Scientist: The target is FliS, a bacterial chaperone for flagellin secretion. Its sequence is: MGEMIWHHLPLFLARGTAMVDILDAYKETAITTMDRGKLVVMLYEGAIRFLRMAMEQIDAKDYIAKGRYIGRAQDIIWELNSVLNMELGGQIAQNLRSLYLYMNRRLNQANIKADKQIIQEVISLLEILHQGWKAIAE

The starting design is a helical minibinder: MKKVIKALEKLLKKLEDDDDDDDDSPIGLIKKFLRSAIKVYTKALKAAEGGGDPEEAKEKATKVLFQAVLKNV

Folding the sequences together gives this model.
Amino acid sequence: MGEMIWHHLPLFLARGTAMVDILDAYKETAITTMDRGKLVVMLYEGAIRFLRMAMEQIDAKDYIAKGRYIGRAQDIIWELNSVLNMELGGQIAQNLRSLYLYMNRRLNQANIKADKQIIQEVISLLEILHQGWKAIAE
Amino acid sequence: MKKVIKALEKLLKKLEDDDDDDDDSPIGLIKKFLRSAIKVYTKALKAAEGGGDPEEAKEKATKVLFQAVLKNV
Repeated sequence: MGEMIWHHLPLFLARGTAMVDILDAYKETAITTMDRGKLVVMLYEGAIRFLRMAMEQIDAKDYIAKGRYIGRAQDIIWELNSVLNMELGGQIAQNLRSLYLYMNRRLNQANIKADKQIIQEVISLLEILHQGWKAIAE
Repeated sequence: MKKVIKALEKLLKKLEDDDDDDDDSPIGLIKKFLRSAIKVYTKALKAAEGGGDPEEAKEKATKVLFQAVLKNV
């Protein structure tokens, strides 16, 4: 049951709406602390996927779709920022917040310029963090 | 638990080869995150070597890190 819910959740999160409510719903459906870690990993994967789609849309010269994919990735990054536990997370939470703010600033620039290199920069940062969280969550 | 530490140290080493020491850069912030996570697991590993339950120590360390990412409500 929990694995089935997790399989469907990434598609729903990919729309970039109600991310906090989705995280809370998973907690309330008897999802353990370990399952919350898998949710973080899935959010990173979703953001990376949207940014790769945005780069494809730049190649296709579909700048409206590019903007939508960048926006969806930014929504995920803002939700990751908004759920940080600044009271208990200490320096880890502060460093992650600075990273998320940087990423969203860079993605604003990438969107304005349709600049794949900036998108790739943000993907590279997300991939490093993703590998770290994936190792932690296993 | 040593697998987690080794994976995080491998990531950290990749970043140290390409970086200056700018702690405010995005790479510097990732290095700080990785160092903090390694510190949490290294402390848990040492506690387990002192006679504690290694699985329990790993679980506590993982909880600390995920509390930084997700609010408890």

Where does it sit?

Colleague: On a largely helical surface of FliS, with hydrophobic residues such as Ile92, Leu96, Trp133 and Ile136 beside a loop containing Asn85. Every structure and outcome here is computed, and none is measured. All changes are to the binder, and each trial is compared with the parent sequence, the best design so far.

Scientist: The first trial combines p.Lys14Ile and p.Leu70Ile. Is the variant a stronger binder than the parent sequence?

Colleague: No, it is predicted to be weaker. Leu70, in the binder's tail, rests on target Arg36, Val40 and Val83; isoleucine branches nearer the backbone and misses Val83. Position 14 also loses a faint touch on target Gln131, so either change could be responsible.

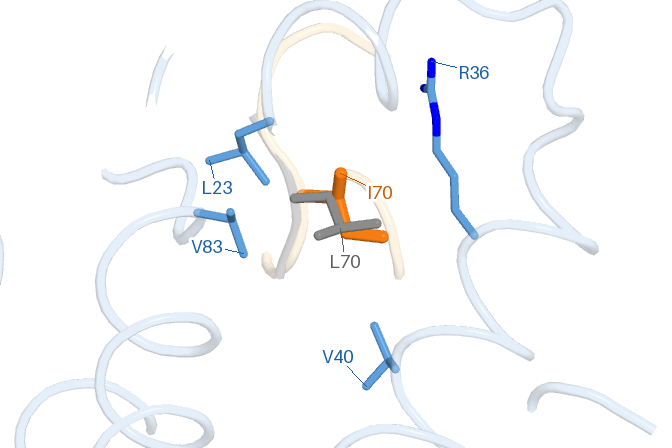
p.Leu70Ile near target Arg36, Val40 and Val83, with the old side chain gray, the new one orange and target residues blue. Each close-up shows one of several predicted models, with close polar atoms joined by dashes; the discussion ignores those that don't recur across predictions.

Scientist: Do p.Lys14Gly, p.Ile27Glu and p.Phe66Leu together strengthen binding?

Colleague: No, predicted binding stays about the same. Positions 14 and 27 give up only marginal contacts. In helix 3, Leu66 keeps target Gly37 and Trp133 and adds Thr33, perhaps offsetting the loss of Val40, Ile136 and Ala137, which the ring reaches.

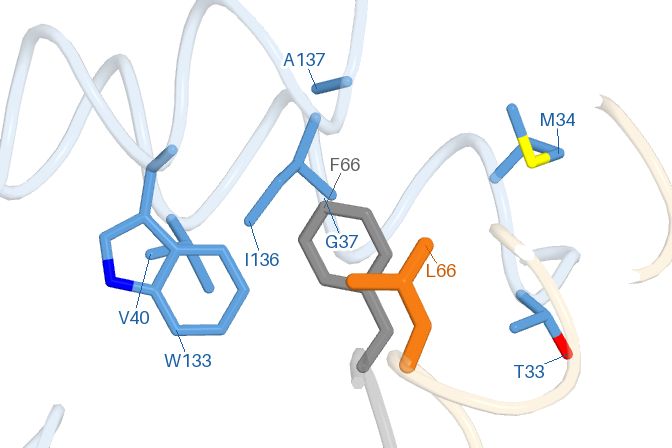
p.Phe66Leu with target Thr33, Gly37, Trp133 and Ile136.

Scientist: I need a binder at least as good as the parent sequence. Does p.Leu65Asp clear that bar?

Colleague: No, it falls far short in the prediction. Leu65 in helix 3 lies against target Ile136, while aspartate finds no lasting partner, and helix 1 loses contacts too. A charge is probably costly beside this hydrophobic patch.

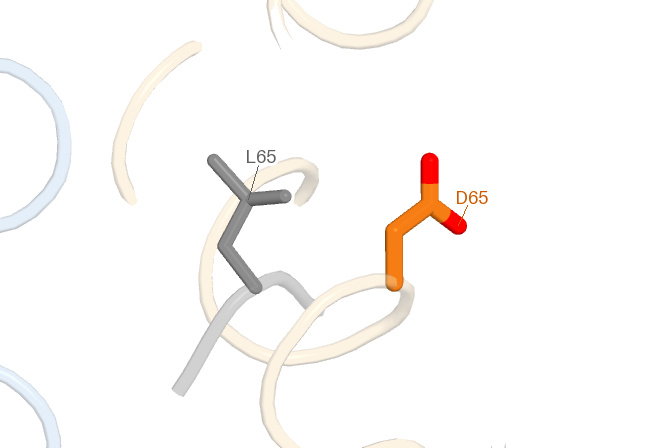
p.Leu65Asp, with the old binder laid onto the new pose and no target residue close enough to draw.

Scientist: Is p.Ala7Arg with p.Phe66Ala a gain, a loss or neutral?

Colleague: A predicted loss. Arg7 in helix 1 gains a salt bridge to target Glu138, but Ala66 touches only target Arg36, abandoning everything the ring covers. The missing bulk plausibly outweighs the charge pair.

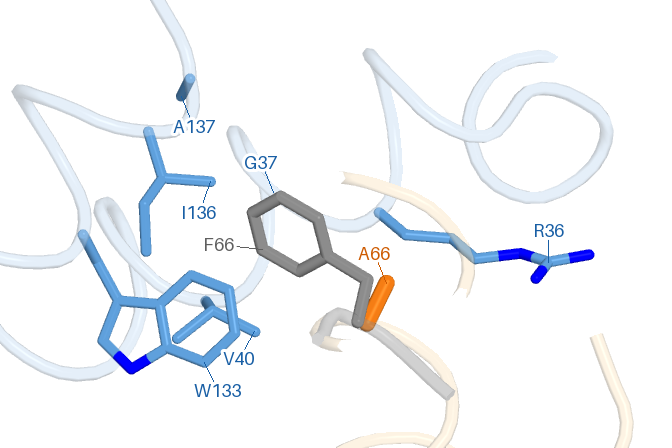
p.Phe66Ala with target Arg36, Gly37, Trp133 and Ile136.

Scientist: Is the p.Lys71Met variant stronger than the parent sequence?

Colleague: No, it is modelled as equivalent. This tail position loses its packing against target Val83, Leu84 and Asn85 but keeps a backbone-to-backbone hydrogen bond with Val83, which suggests the side chain contributes little.

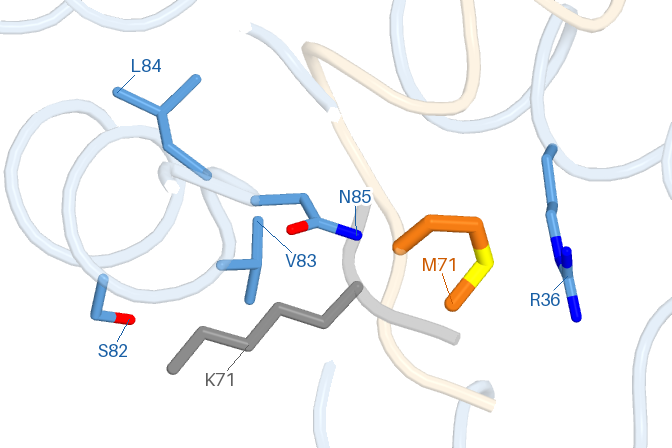
p.Lys71Met beside target Val83, Leu84 and Asn85.

Scientist: Does combining p.Pro26Arg, p.Leu29Ile and p.Ala68Phe strengthen binding?

Colleague: No, predicted binding gets far weaker, with no reliable placement of the binder. In the parent sequence, Pro26 meets target Tyr102 and Leu125, Leu29 meets Asn95, Ser98 and Leu99, and Ala68 nestles against Gly89 and Ile92. A ring might crowd that last spot, but the changes cannot be separated.

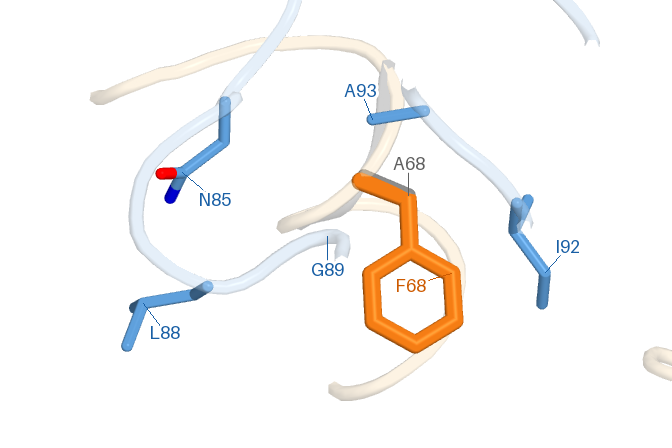
p.Ala68Phe near target Asn85, Gly89 and Ile92.

Scientist: Does a variant with p.Pro26Leu, p.Phe33Tyr and p.Lys58Gln at least match the parent sequence?

Colleague: No, it is computed to fall far below it, and its position is uncertain. Pro26 and Phe33 both anchor helix 2, the latter among target Ile92, Leu96, Leu129 and Trp133, where a hydroxyl may fit poorly. Lys58 only grazes target Glu138. No single cause can be identified.

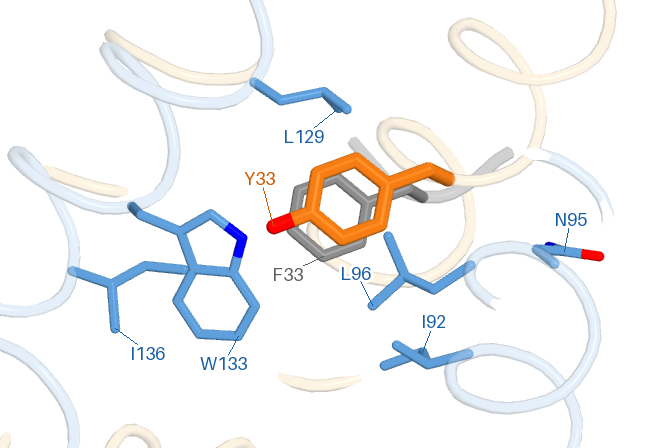
p.Phe33Tyr among target Ile92, Leu96, Leu129 and Trp133.

Scientist: How would you label p.Thr62Gln with p.Phe66Tyr?

Colleague: A predicted gain, so this becomes the parent sequence. Thr62 only brushes target Ile136, whereas the longer glutamine hydrogen-bonds to its backbone and leans on Thr33. Tyr66 keeps target Gly37, Trp133 and Ile136, trading Val40 and Ala137 for Thr33 and Arg36. Binder Tyr41 also gains a bond to the Ile136 backbone. Both new side chains seem suited to this partly polar edge, though neither is tested alone.

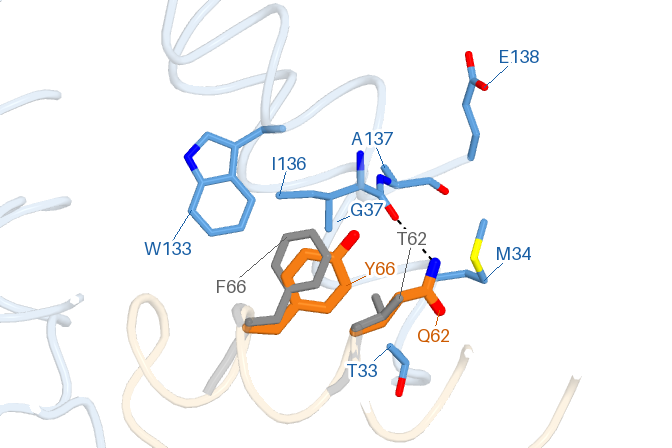
p.Phe66Tyr and p.Thr62Gln with target Thr33, Gly37, Trp133 and Ile136.

Scientist: Is a variant with p.Leu29Met and p.Phe33Tyr stronger than this parent sequence?

Colleague: No, it is predicted to be far weaker. Tyr33 retains the ring's contacts and even hydrogen-bonds to target Trp133, but Met29 loses target Asn95, and binder Ile30 loses Leu129. Both Tyr33 variants fare badly, hinting that the pocket dislikes a hydroxyl, although each carries other changes.

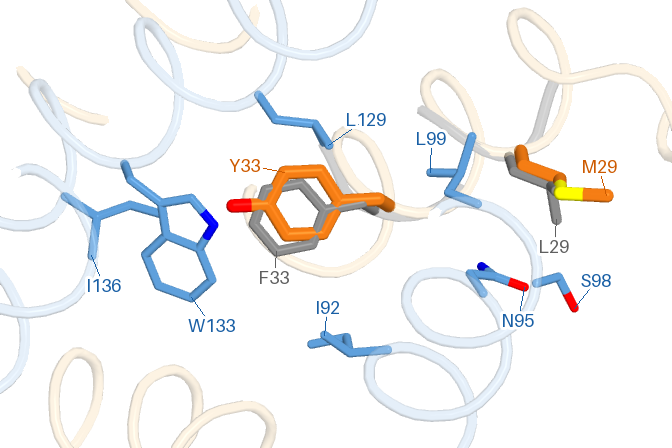
p.Phe33Tyr and p.Leu29Met with target Asn95, Leu99, Leu129 and Trp133.

Scientist: Do p.Pro26Arg, p.Leu70Glu and p.Lys71Pro strengthen binding?

Colleague: No, modelled binding weakens sharply. Arg26 adds a salt bridge to target Glu121, Glu70 loses Val40 while bonding to Thr33 and Asn85, and Pro71 loses the backbone bond to Val83. Proline has no amide hydrogen to donate, and the new polar contacts may not repay the rearranged tail.

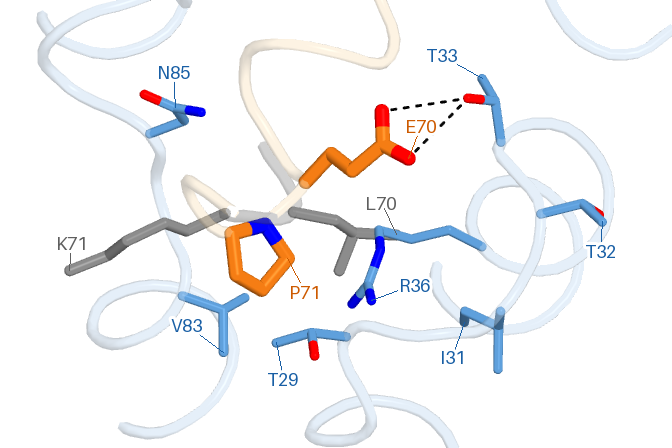
p.Leu70Glu and p.Lys71Pro near target Thr33, Arg36, Val83 and Asn85.

Scientist: Is p.Leu65Ile at least as good as the parent sequence?

Colleague: Yes, it is predicted to surpass it, and it is carried forward. Both side chains touch target Trp133 and Ile136, so the local contacts do not explain the gain. Binder Leu8 and Leu11 newly reach target Ile136 and Ile128, respectively, so the different branching may help helix 1 settle.

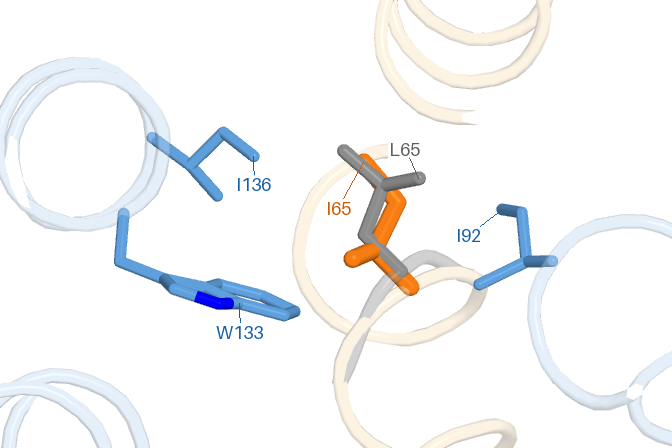
p.Leu65Ile with target Ile92, Trp133 and Ile136.

Scientist: Gain, loss or neutral for p.Phe33Lys with p.Glu59Arg?

Colleague: A large predicted loss, with no dependable bound structure. Glu59 only skims target Thr33, whereas binder Phe33 fills the hydrophobic pocket by target Leu96 and Trp133. Putting a charge in that pocket is the likelier cause.

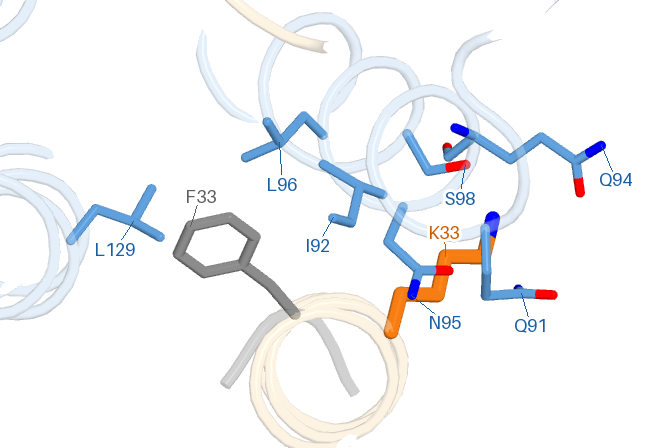
p.Phe33Lys, laid onto the earlier design's pose, near target Ile92, Leu96 and Leu129.

Scientist: Do p.Val40Ile, p.Tyr41Phe and p.Gly52Glu give a stronger binder?

Colleague: Yes, stronger in the prediction, and all three enter the parent sequence. In helix 2, Ile40 just reaches target Ile92, and Phe41 stays against Ile136 while giving up the hydrogen bond. Loop position 52 has no steady target contact either way. Binder Leu8 adds target Ala135, but these small shifts leave the gain largely unexplained.

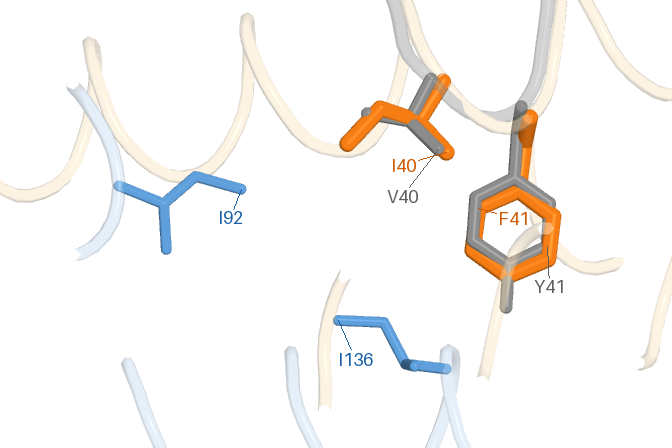
p.Tyr41Phe and p.Val40Ile with target Ile92 and Ile136.

Scientist: Does p.Leu8Phe with p.Ala68Pro strengthen binding?

Colleague: No, computed binding gets far weaker. Phe8 loses target Ala135. Pro68 keeps alanine's contacts and adds target Ala93, but neighbouring Val69 loses target Leu84 and Leu96, and binder Lys32 loses Asn95. Proline may distort helix 3, or the ring may displace helix 1.

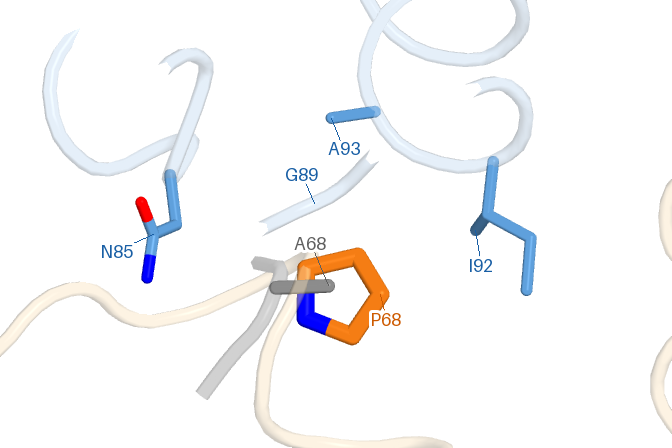
p.Ala68Pro with target Asn85, Gly89, Ile92 and Ala93.

Scientist: Does the variant with p.Leu8Arg, p.Lys32Glu and p.Glu59Gln hold level with the parent sequence?

Colleague: No, it is predicted to fall far short, and its placement is unreliable. Leu8 normally covers target Gly132, Ala135 and Ile136, a nonpolar surface unlikely to welcome arginine. Lys32 against target Asn95 and Glu59 against Thr33 change too, so the cause stays open.

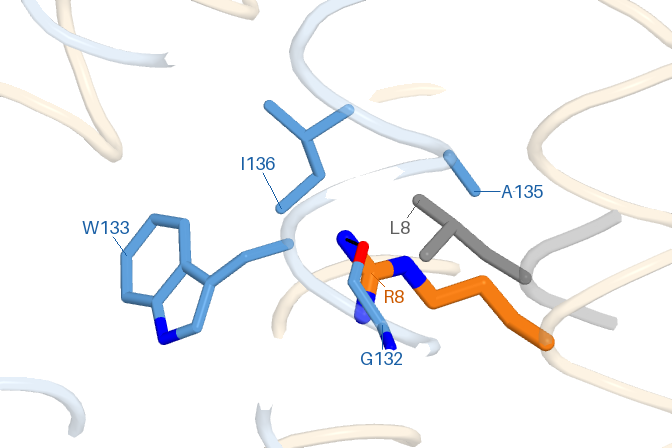
p.Leu8Arg near target Gly132, Ala135 and Ile136.

Scientist: Which label fits p.Val4Thr with p.Lys71Gly?

Colleague: Neutral, as modelled. Val4 sits at the fringe of the interface, and threonine adds a hydrogen bond to the backbone of target Ala135. Gly71 loses target Asn85 but keeps the backbone bond to Val83.

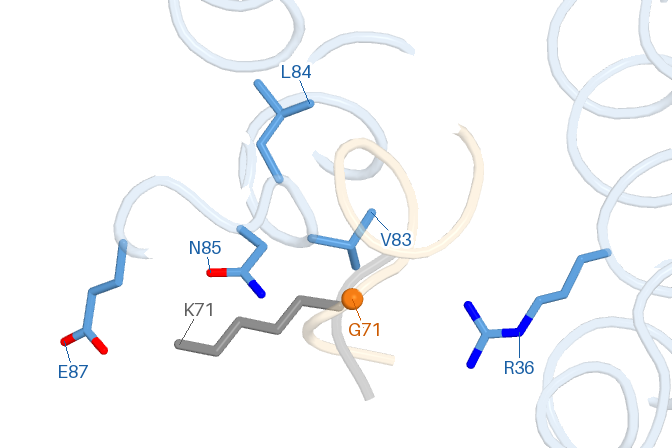
p.Lys71Gly beside target Val83, Leu84 and Asn85.

Scientist: Is p.Gln67Asp with p.Lys71Gly stronger than the parent sequence?

Colleague: No, it is predicted to be equivalent. Asp67 swaps a light touch on target Asn85 for a salt bridge to Arg36, while binder Val73 loses its bond to that arginine, perhaps an even exchange. Gly71 still holds target Val83.

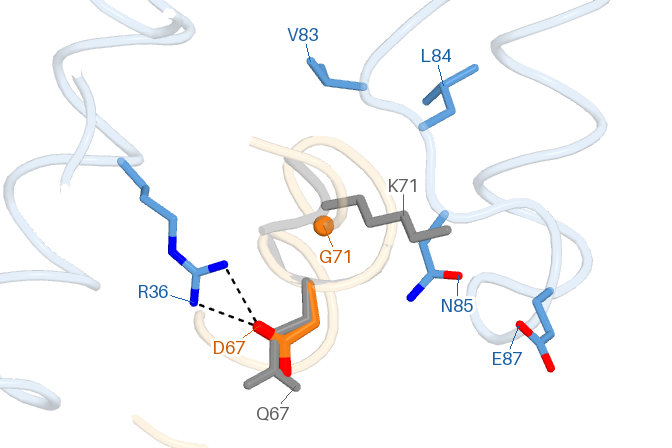
p.Lys71Gly and p.Gln67Asp with target Arg36, Val83 and Asn85.

Scientist: Do p.Leu11Ile and p.Lys71Gly strengthen binding?

Colleague: No, expected binding stays about the same. Ile11 in helix 1 keeps target Gln131 and lets go of Ile128, while the Gly71 backbone bonds to target Arg36 as well as Val83.

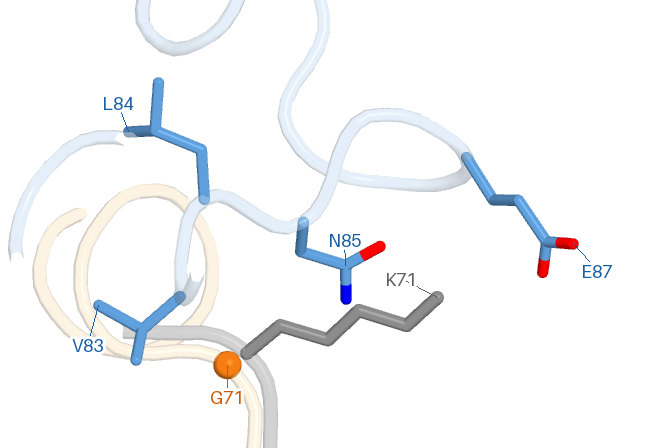
p.Lys71Gly with target Val83, Asn85 and Glu87.

Scientist: Is p.Lys71Gly alone at least as good as the parent sequence?

Colleague: Yes, it is predicted to match it, so the parent sequence stays. Contact with target Asn85 goes and the Val83 bond remains. As with methionine, the backbone seems to be what counts, which also suggests the changes just paired with glycine have little effect themselves.

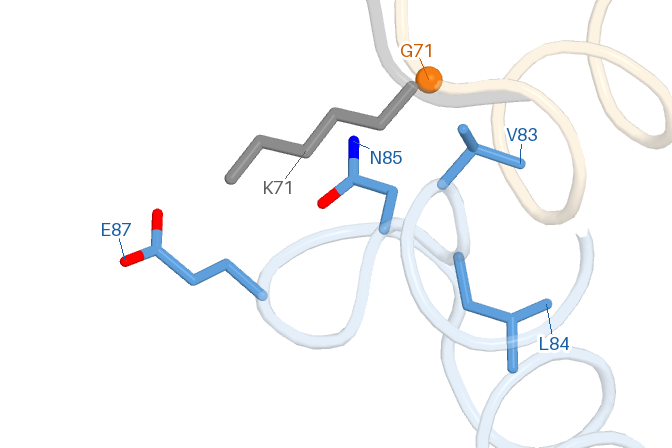
p.Lys71Gly near target Val83, Leu84 and Asn85.

Scientist: Which design is best overall?

Colleague: The one carrying p.Val40Ile, p.Tyr41Phe, p.Gly52Glu, p.Thr62Gln, p.Leu65Ile and p.Phe66Tyr. It is predicted to bind far better than the starting design, with a confidently modelled interface. Its sequence is: MKKVIKALEKLLKKLEDDDDDDDDSPIGLIKKFLRSAIKIFTKALKAAEGGEDPEEAKEKAQKVIYQAVLKNV

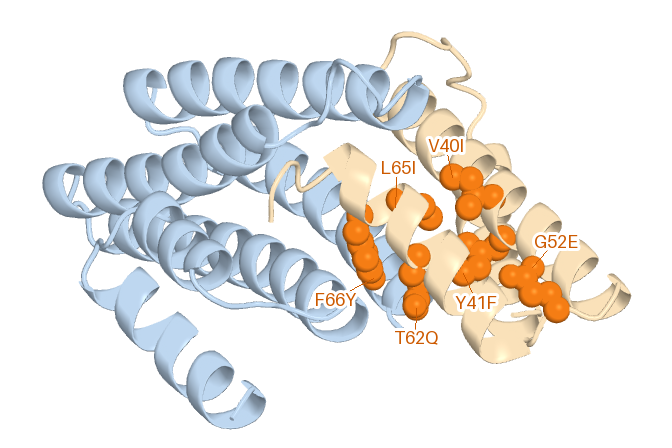
The whole final complex, with the target pale blue, the binder pale orange and side chains that differ from the start as orange spheres.

Scientist: What does this target want from a binder?

Colleague: The predictions favor hydrophobic coverage from all three binder helices. Leu8 lies by target Gly132 and Ile136, Pro26, Leu29 and Ile30 cover the stretch around target Leu99 and Leu125, and Phe33 fills the pocket by target Leu96 and Trp133. Binder position 65 needs a nonpolar side chain against target Trp133 and Ile136, with isoleucine preferred to leucine, and Phe41 adds to that patch.

At the edge, they favor a sizeable residue at binder position 66, with Tyr66 and Gln62 working as a pair near target Thr33 and Ile136. Small Ala68 and Leu70 are best kept, while position 71 tolerates different side chains when its backbone bond to target Val83 survives.

The clearest thing to avoid is aspartate at 65. Less certainly, because the changes come in combinations, avoid charges at 8 and 33, tyrosine at 33, replacing Pro26, and proline at 68 or 71. An added salt bridge or hydrogen bond does not by itself promise better predicted binding, so preserve the hydrophobic fit first.